Engineer: A phenylalanine on one helix stands out among the acidic side chains of this site. The target is an adenylate kinase isoenzyme 6 homolog from Eimeriidae, and the binder is a nanobody.

Target: MQRRPNILVTGTPGVGKTTFCQQLAEDLDLEHINVGKLISDESLFQEWDDELKCSIFDEDKVADRLNELLSSGGKLVDFHSCDFMEPSWFALVFVLRAETHIIYDRLAARHYSESKIQENVQSEIFQVLLDEATETFGEEKVTQLQSNVMDDLTTNIAVATQKYQAALGVACGQ

Starting nanobody: QVQLVETGGGLVQPGGSLRLSCTASGFTFRRSVRTWYRQAPGKQRELVAVITIKRGITNYTDSVRGRFTISRDNTKNMVYLQMNSLKPEDTAVYYCNVYGSGSWGQGTQVTVSS

Folding the sequences together gives this model.
Amino acid sequence: MQRRPNILVTGTPGVGKTTFCQQLAEDLDLEHINVGKLISDESLFQEWDDELKCSIFDEDKVADRLNELLSSGGKLVDFHSCDFMEPSWFALVFVLRAETHIIYDRLAARHYSESKIQENVQSEIFQVLLDEATETFGEEKVTQLQSNVMDDLTTNIAVATQKYQAALGVACGQ
Amino acid sequence: QVQLVETGGGLVQPGGSLRLSCTASGFTFRRSVRTWYRQAPGKQRELVAVITIKRGITNYTDSVRGRFTISRDNTKNMVYLQMNSLKPEDTAVYYCNVYGSGSWGQGTQVTVSS
């Protein structure tokens, strides 16, 4: 019997990935892997750089760890960067999108600096994470989901559930 | 650690052209998005243009669309910004970046004035 499909959820910080992933993982009985937390908990950083004043994750360490975790299937991976990941890890990729004022407000509520908020707003305007996912996984695996209002969560869960059930049928030979 | 070197800036009259070049080193080939930003005095750094490495998907801020062209040369690990029909409001320090790297170069000054 084939292992259960893995899902990637990505998008600009502030689009609501965590809320979507928590609900979807519960509904589909998937293990939610928050990569930001994984990096922090397992210290998957490059050497600290005092000039940059930030922690830069180590792509190779994260990729090696995800390769191990994803081998058993049934995982839902949540991260804002995906171009270091292997296309074969995921049957489905969801890119959450949101209007820029919504991203601004959500990041401001998280106490992001103005400069960091503007970086993420500009990234969403330029569709950077959508293009990154498309470049990495191909258009056929990528589904965009609008994440602006509470009714979007219900709609998005329904879409993701339908696509997962279709992918599960293929993986299980039916 | 990513290292970034921008060149090609200078002083030019309105309507003129410049070609900026960017060399990036010290990163893995996994990074897929290359960017140009600019920062005018007293303003926040703004994203100007992006390109994806493999498929060449491009995007631009509205104020430069049709005048600026981002391109890449994967064999030389170079990214370019061709700037045509330059206007005084294009005056800024221009920075290239490997999206998500967290590293910045010194930038290259572009000045458009009569």

Analyst: That is the target's Phe126, numbering each chain sequentially. All structures here are modeled, so every effect on binding is a prediction.

Engineer: Good or bad for binding: tyrosine in place of the nanobody's Arg31 in CDR1, with isoleucine in place of Tyr99 in CDR3?

Analyst: Very bad, the prediction says. Arg31 forms a salt bridge with the target's Glu59, while Tyr99 hydrogen-bonds to target Ser123 and lies against Val128 and Leu129. The variant finds no reliable pose, and either mutation could be responsible.

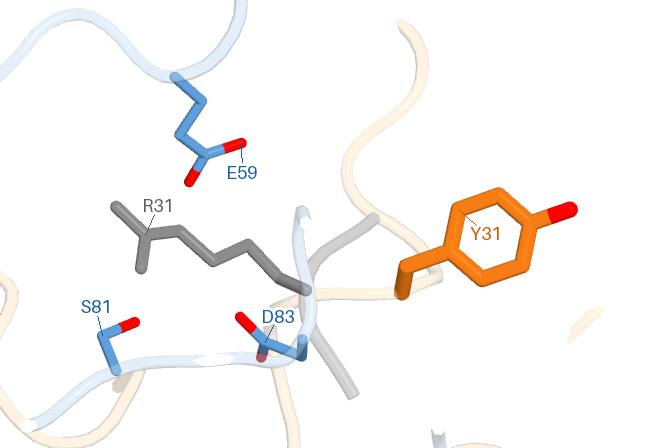
Tyrosine (orange) in place of Arg31 (gray), overlaid on the earlier pose near target Glu59, Ser81 and Asp83 (blue). Dashes in these pictures mark polar contacts in a single prediction; some don't hold up in repeat predictions, and the text doesn't count them.

Engineer: Suppose I claim that leucine in place of Arg31, alone, binds about as well as the baseline, our best design so far. True or false?

Analyst: False; predicted binding is far worse, with no dependable pose. Leucine cannot pair with the target's Glu59, which probably matters in this design.

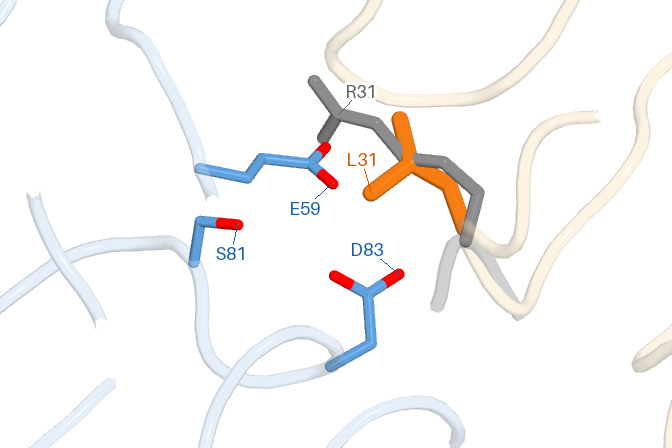
Leucine in place of Arg31, overlaid on the earlier pose near target Glu59, Ser81 and Asp83.

Engineer: Does CDR2 tolerate asparagine in place of Arg55 and arginine in place of Asn59 without losing affinity?

Analyst: Yes, and predicted affinity even improves, so both carry forward. Asn55 keeps the backbone hydrogen bond to target Glu135. Arg59 retains the contacts with target Phe126, adding packing against Gln127 and a salt bridge to Asp131. That bridge is a plausible cause, though the mutations come together.

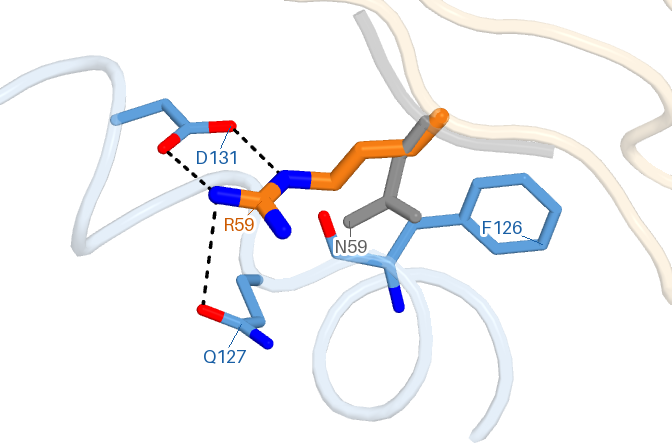
Arginine in place of Asn59, with target Phe126, Gln127 and Asp131.

Engineer: Is glutamate in place of Arg31 good or bad?

Analyst: Bad for predicted binding. In this baseline, Arg31 bridges target Glu59 and Asp83 and hydrogen-bonds to Ser81. Glutamate only grazes Asp83, presumably repelled by like charges.

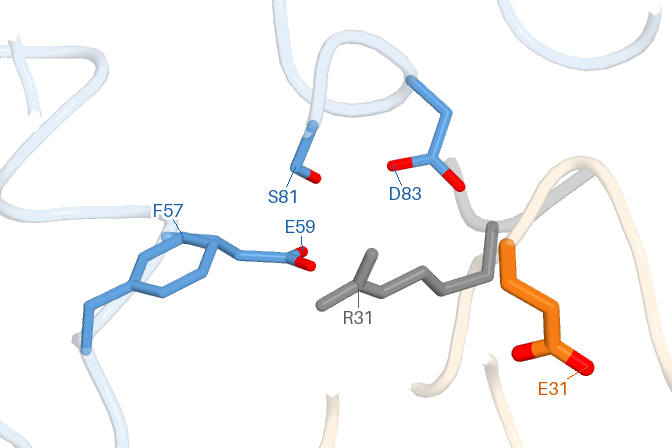
Glutamate in place of Arg31, with target Phe57, Glu59, Ser81 and Asp83.

Engineer: Arginine in place of Phe29, in CDR1, leaves binding about equal. True or false?

Analyst: False; the variant is predicted to bind better and becomes the baseline. Phe29 has no lasting target contact, whereas arginine forms salt bridges with target Asp60, Asp64 and Glu86 and takes over packing against Phe84 from the nanobody's Arg30. A long, positive side chain seems to suit this acidic cluster.

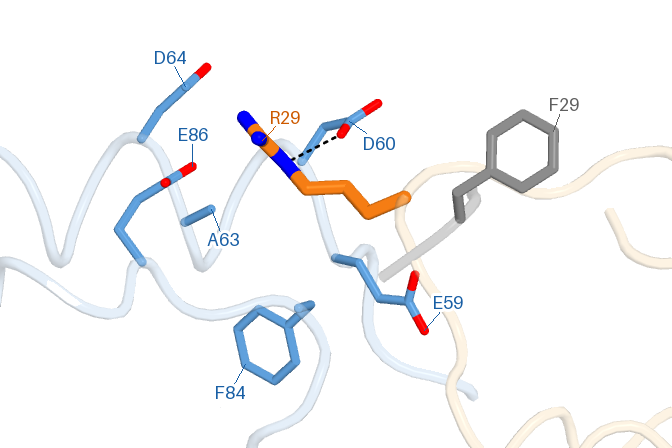
Arginine in place of Phe29, the old binder overlaid on the new pose, with target Glu59, Asp60, Ala63, Asp64, Phe84 and Glu86.

Engineer: Is tyrosine in place of Ile53, in CDR2, tolerated?

Analyst: Yes, with predicted affinity essentially unchanged, so the baseline stays. Isoleucine brushes target Glu135, while tyrosine hydrogen-bonds to it through the backbone. The nanobody's Arg31 loses its salt bridges, but neighboring residues gain contacts, perhaps compensating.

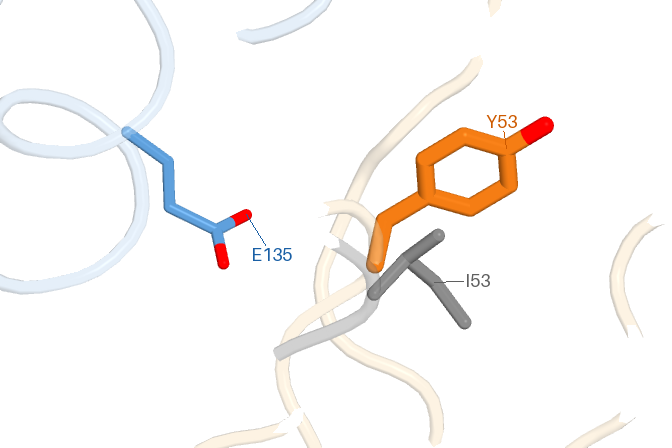
Tyrosine in place of Ile53, with target Glu135.

Engineer: Good or bad: lysine in place of Thr52 and arginine in place of Ile57, both in CDR2?

Analyst: Very bad in the model, which yields no convincing pose. Thr52 sits against target Asp131 and hydrogen-bonds to Glu135; Ile57 hardly reaches Asp131. Positive charge looks suitable here, but longer side chains may not fit.

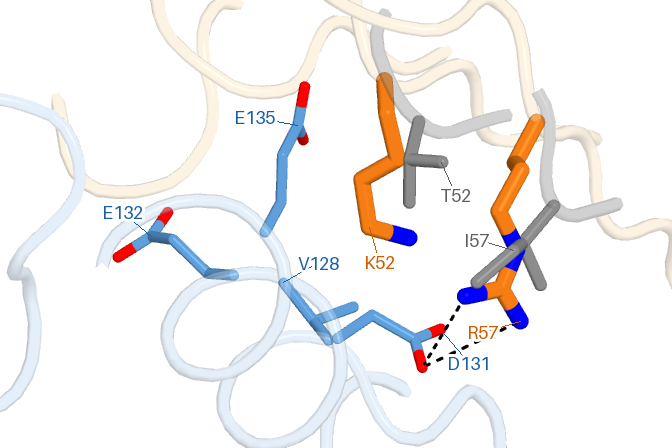
Lysine in place of Thr52 and arginine in place of Ile57, with target Val128, Asp131, Glu132 and Glu135.

Engineer: With lysine in place of Val33, in CDR1, binding is about the same. True?

Analyst: False; it is predicted to be far weaker, with no settled pose. Val33 rests against target Val128 and Glu132. Despite the nearby acid, this spot probably needs a compact, nonpolar side chain.

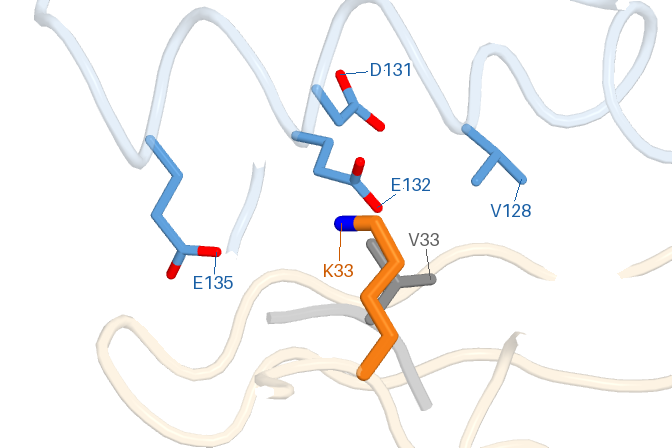
Lysine in place of Val33, with target Val128, Asp131, Glu132 and Glu135.

Engineer: Can CDR2 take methionine in place of Val50 and tyrosine in place of Arg59 without losing affinity?

Analyst: No, predicted affinity falls sharply, and the pose shifts. Methionine keeps valine's contact with target Phe126 and adds Glu119 and Gln122. Tyrosine touches Gln122 but gives up arginine's bonds to Phe126 and Asp131. The extra packing apparently cannot compensate.

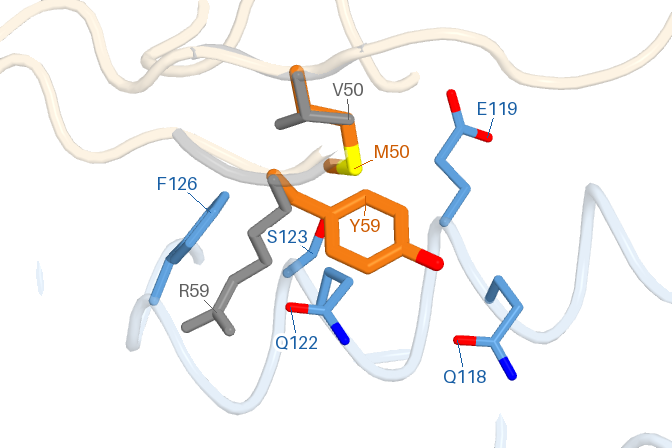
Tyrosine in place of Arg59 and methionine in place of Val50, the old binder overlaid on the new pose, with target Gln118, Glu119, Gln122, Ser123 and Phe126.

Engineer: Are arginine in place of Ile53 and alanine in place of Arg59 good or bad?

Analyst: Very bad for modeled binding, leaving no trustworthy pose. Ile53 has little contact to lose, while alanine cannot reproduce Arg59's bridge to target Asp131. That suggests position 59, though Arg53 could also interfere.

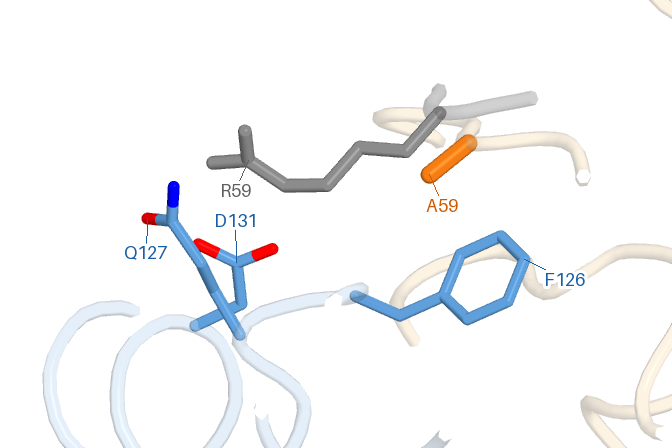
Alanine in place of Arg59, with target Phe126, Gln127 and Asp131.

Engineer: Tyrosine in place of Arg59, with valine in place of Gly102 in CDR3, matches the baseline. True or false?

Analyst: False; predicted binding is much worse and the pose uncertain. Gly102 only skims target Ile56. Arg59 is the shared loss in three heavily penalized variants, though each includes a second mutation.

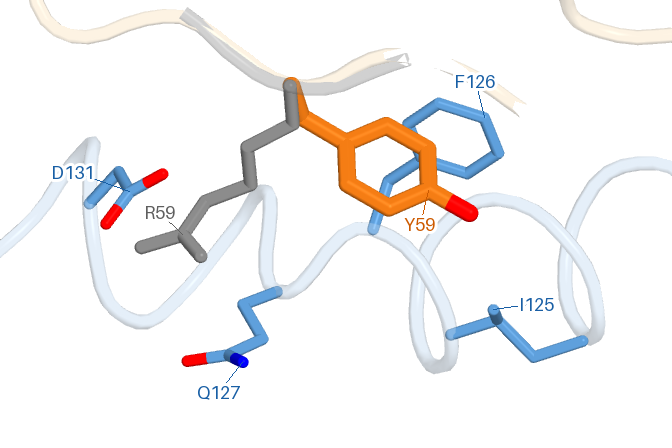
Tyrosine in place of Arg59, overlaid on the earlier pose near target Ile125, Phe126, Gln127 and Asp131.

Engineer: Is glycine in place of Ser32, in CDR1, tolerated alongside tyrosine in place of Ile53?

Analyst: Yes, predicted affinity even rises, and both join the baseline. Gly32 keeps the backbone bond to target Asp83, and Tyr53 makes one to Glu135. The nanobody's Arg31 loses its bridges as Arg30 gains contacts with target Phe57 and Glu59. Tyrosine alone is neutral, so glycine makes the difference, by itself or with tyrosine, perhaps by letting the loop resettle.

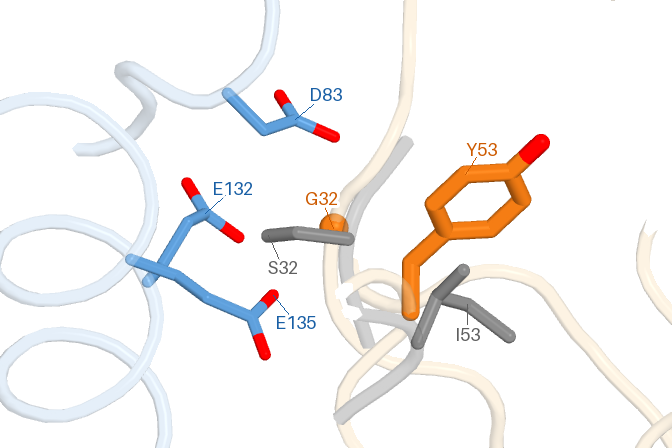
Glycine in place of Ser32 and tyrosine in place of Ile53, with target Asp83, Glu132 and Glu135.

Engineer: Good or bad: asparagine in place of both Arg30 and Gly32?

Analyst: Very bad, as predicted. Arg30 now bridges target Asp83, hydrogen-bonds to Ser81 and Glu59, and lies against Phe57. Asn30 holds none of these, while Asn32 keeps its backbone bond to Asp83. Losing the arginine is the likelier cause.

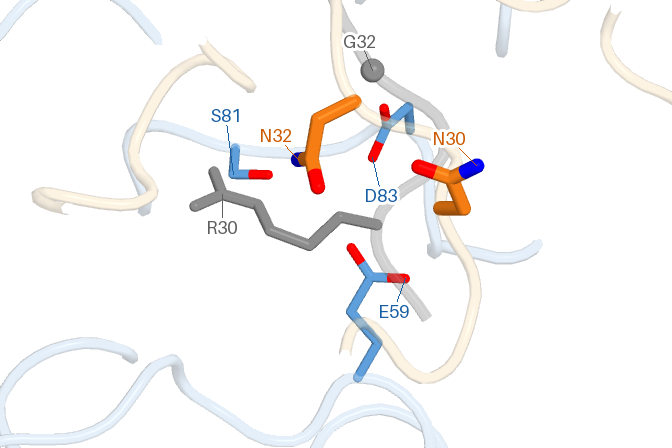
Asparagine in place of Arg30 and Gly32, the old binder overlaid on the new pose, with target Glu59, Ser81 and Asp83.

Engineer: Asparagine in place of Thr28, in CDR1, binds about as well as the baseline. True or false?

Analyst: True, they are predicted to be about equal, and threonine stays. It hydrogen-bonds to target Glu59 and Asp60; asparagine bonds to and leans on Asp60 only. Either small polar residue seems adequate.

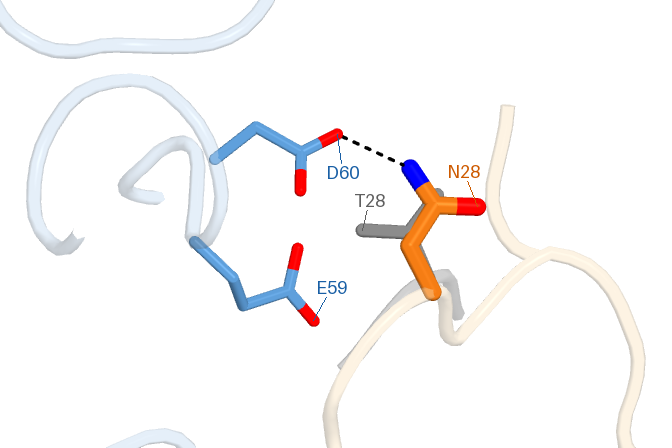
Asparagine in place of Thr28, with target Glu59 and Asp60.

Engineer: Does CDR1 tolerate valine in place of Phe27 and tryptophan in place of Arg31?

Analyst: No, predicted affinity drops. Phe27's faint contact with target Glu59 disappears, as do the backbone bonds from Arg31 to target Asp83 and from Arg30 to Glu59. Either mutation might distort the loop.

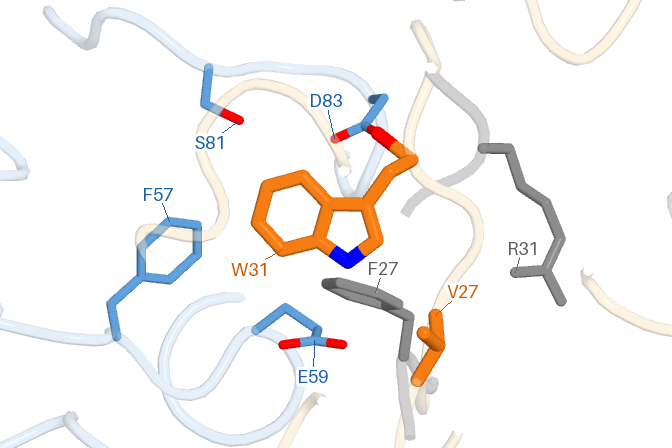
Tryptophan in place of Arg31 and valine in place of Phe27, with target Phe57, Glu59, Ser81 and Asp83.

Engineer: Which design is best overall?

Analyst: The one carrying Arg29, Gly32, Tyr53, Asn55 and Arg59. It has a confidently modeled interface and is predicted to bind far better than the start.

Final nanobody: QVQLVETGGGLVQPGGSLRLSCTASGFTRRRGVRTWYRQAPGKQRELVAVITYKNGITRYTDSVRGRFTISRDNTKNMVYLQMNSLKPEDTAVYYCNVYGSGSWGQGTQVTVSS

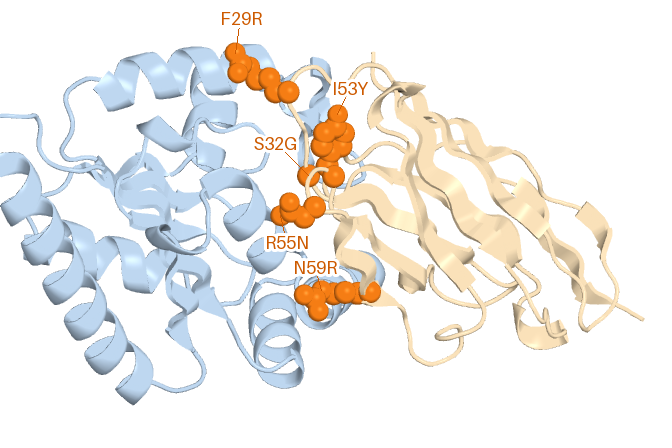
The final complex, with the target pale blue, the binder pale orange and the changed side chains as orange spheres.

Engineer: What does this target want from a binder?

Analyst: The predictions favor arginines that reach its acids: nanobody position 29 to Glu86, 30 to Asp83, and 59 to Asp131. They also favor keeping Arg31, with glycine at 32 and a small polar residue at 28. Nanobody residues 52 to 55 hold the target's Glu135, largely through their backbone. The nanobody's Leu47 and Val50 cover target Phe126, while its Val33 and Tyr99 meet Val128, so those positions appear to suit hydrophobic side chains.

The models argue against replacing these arginines, and against adding positive charge indiscriminately, as with lysine at 33 or the lysine and arginine pair at 52 and 57.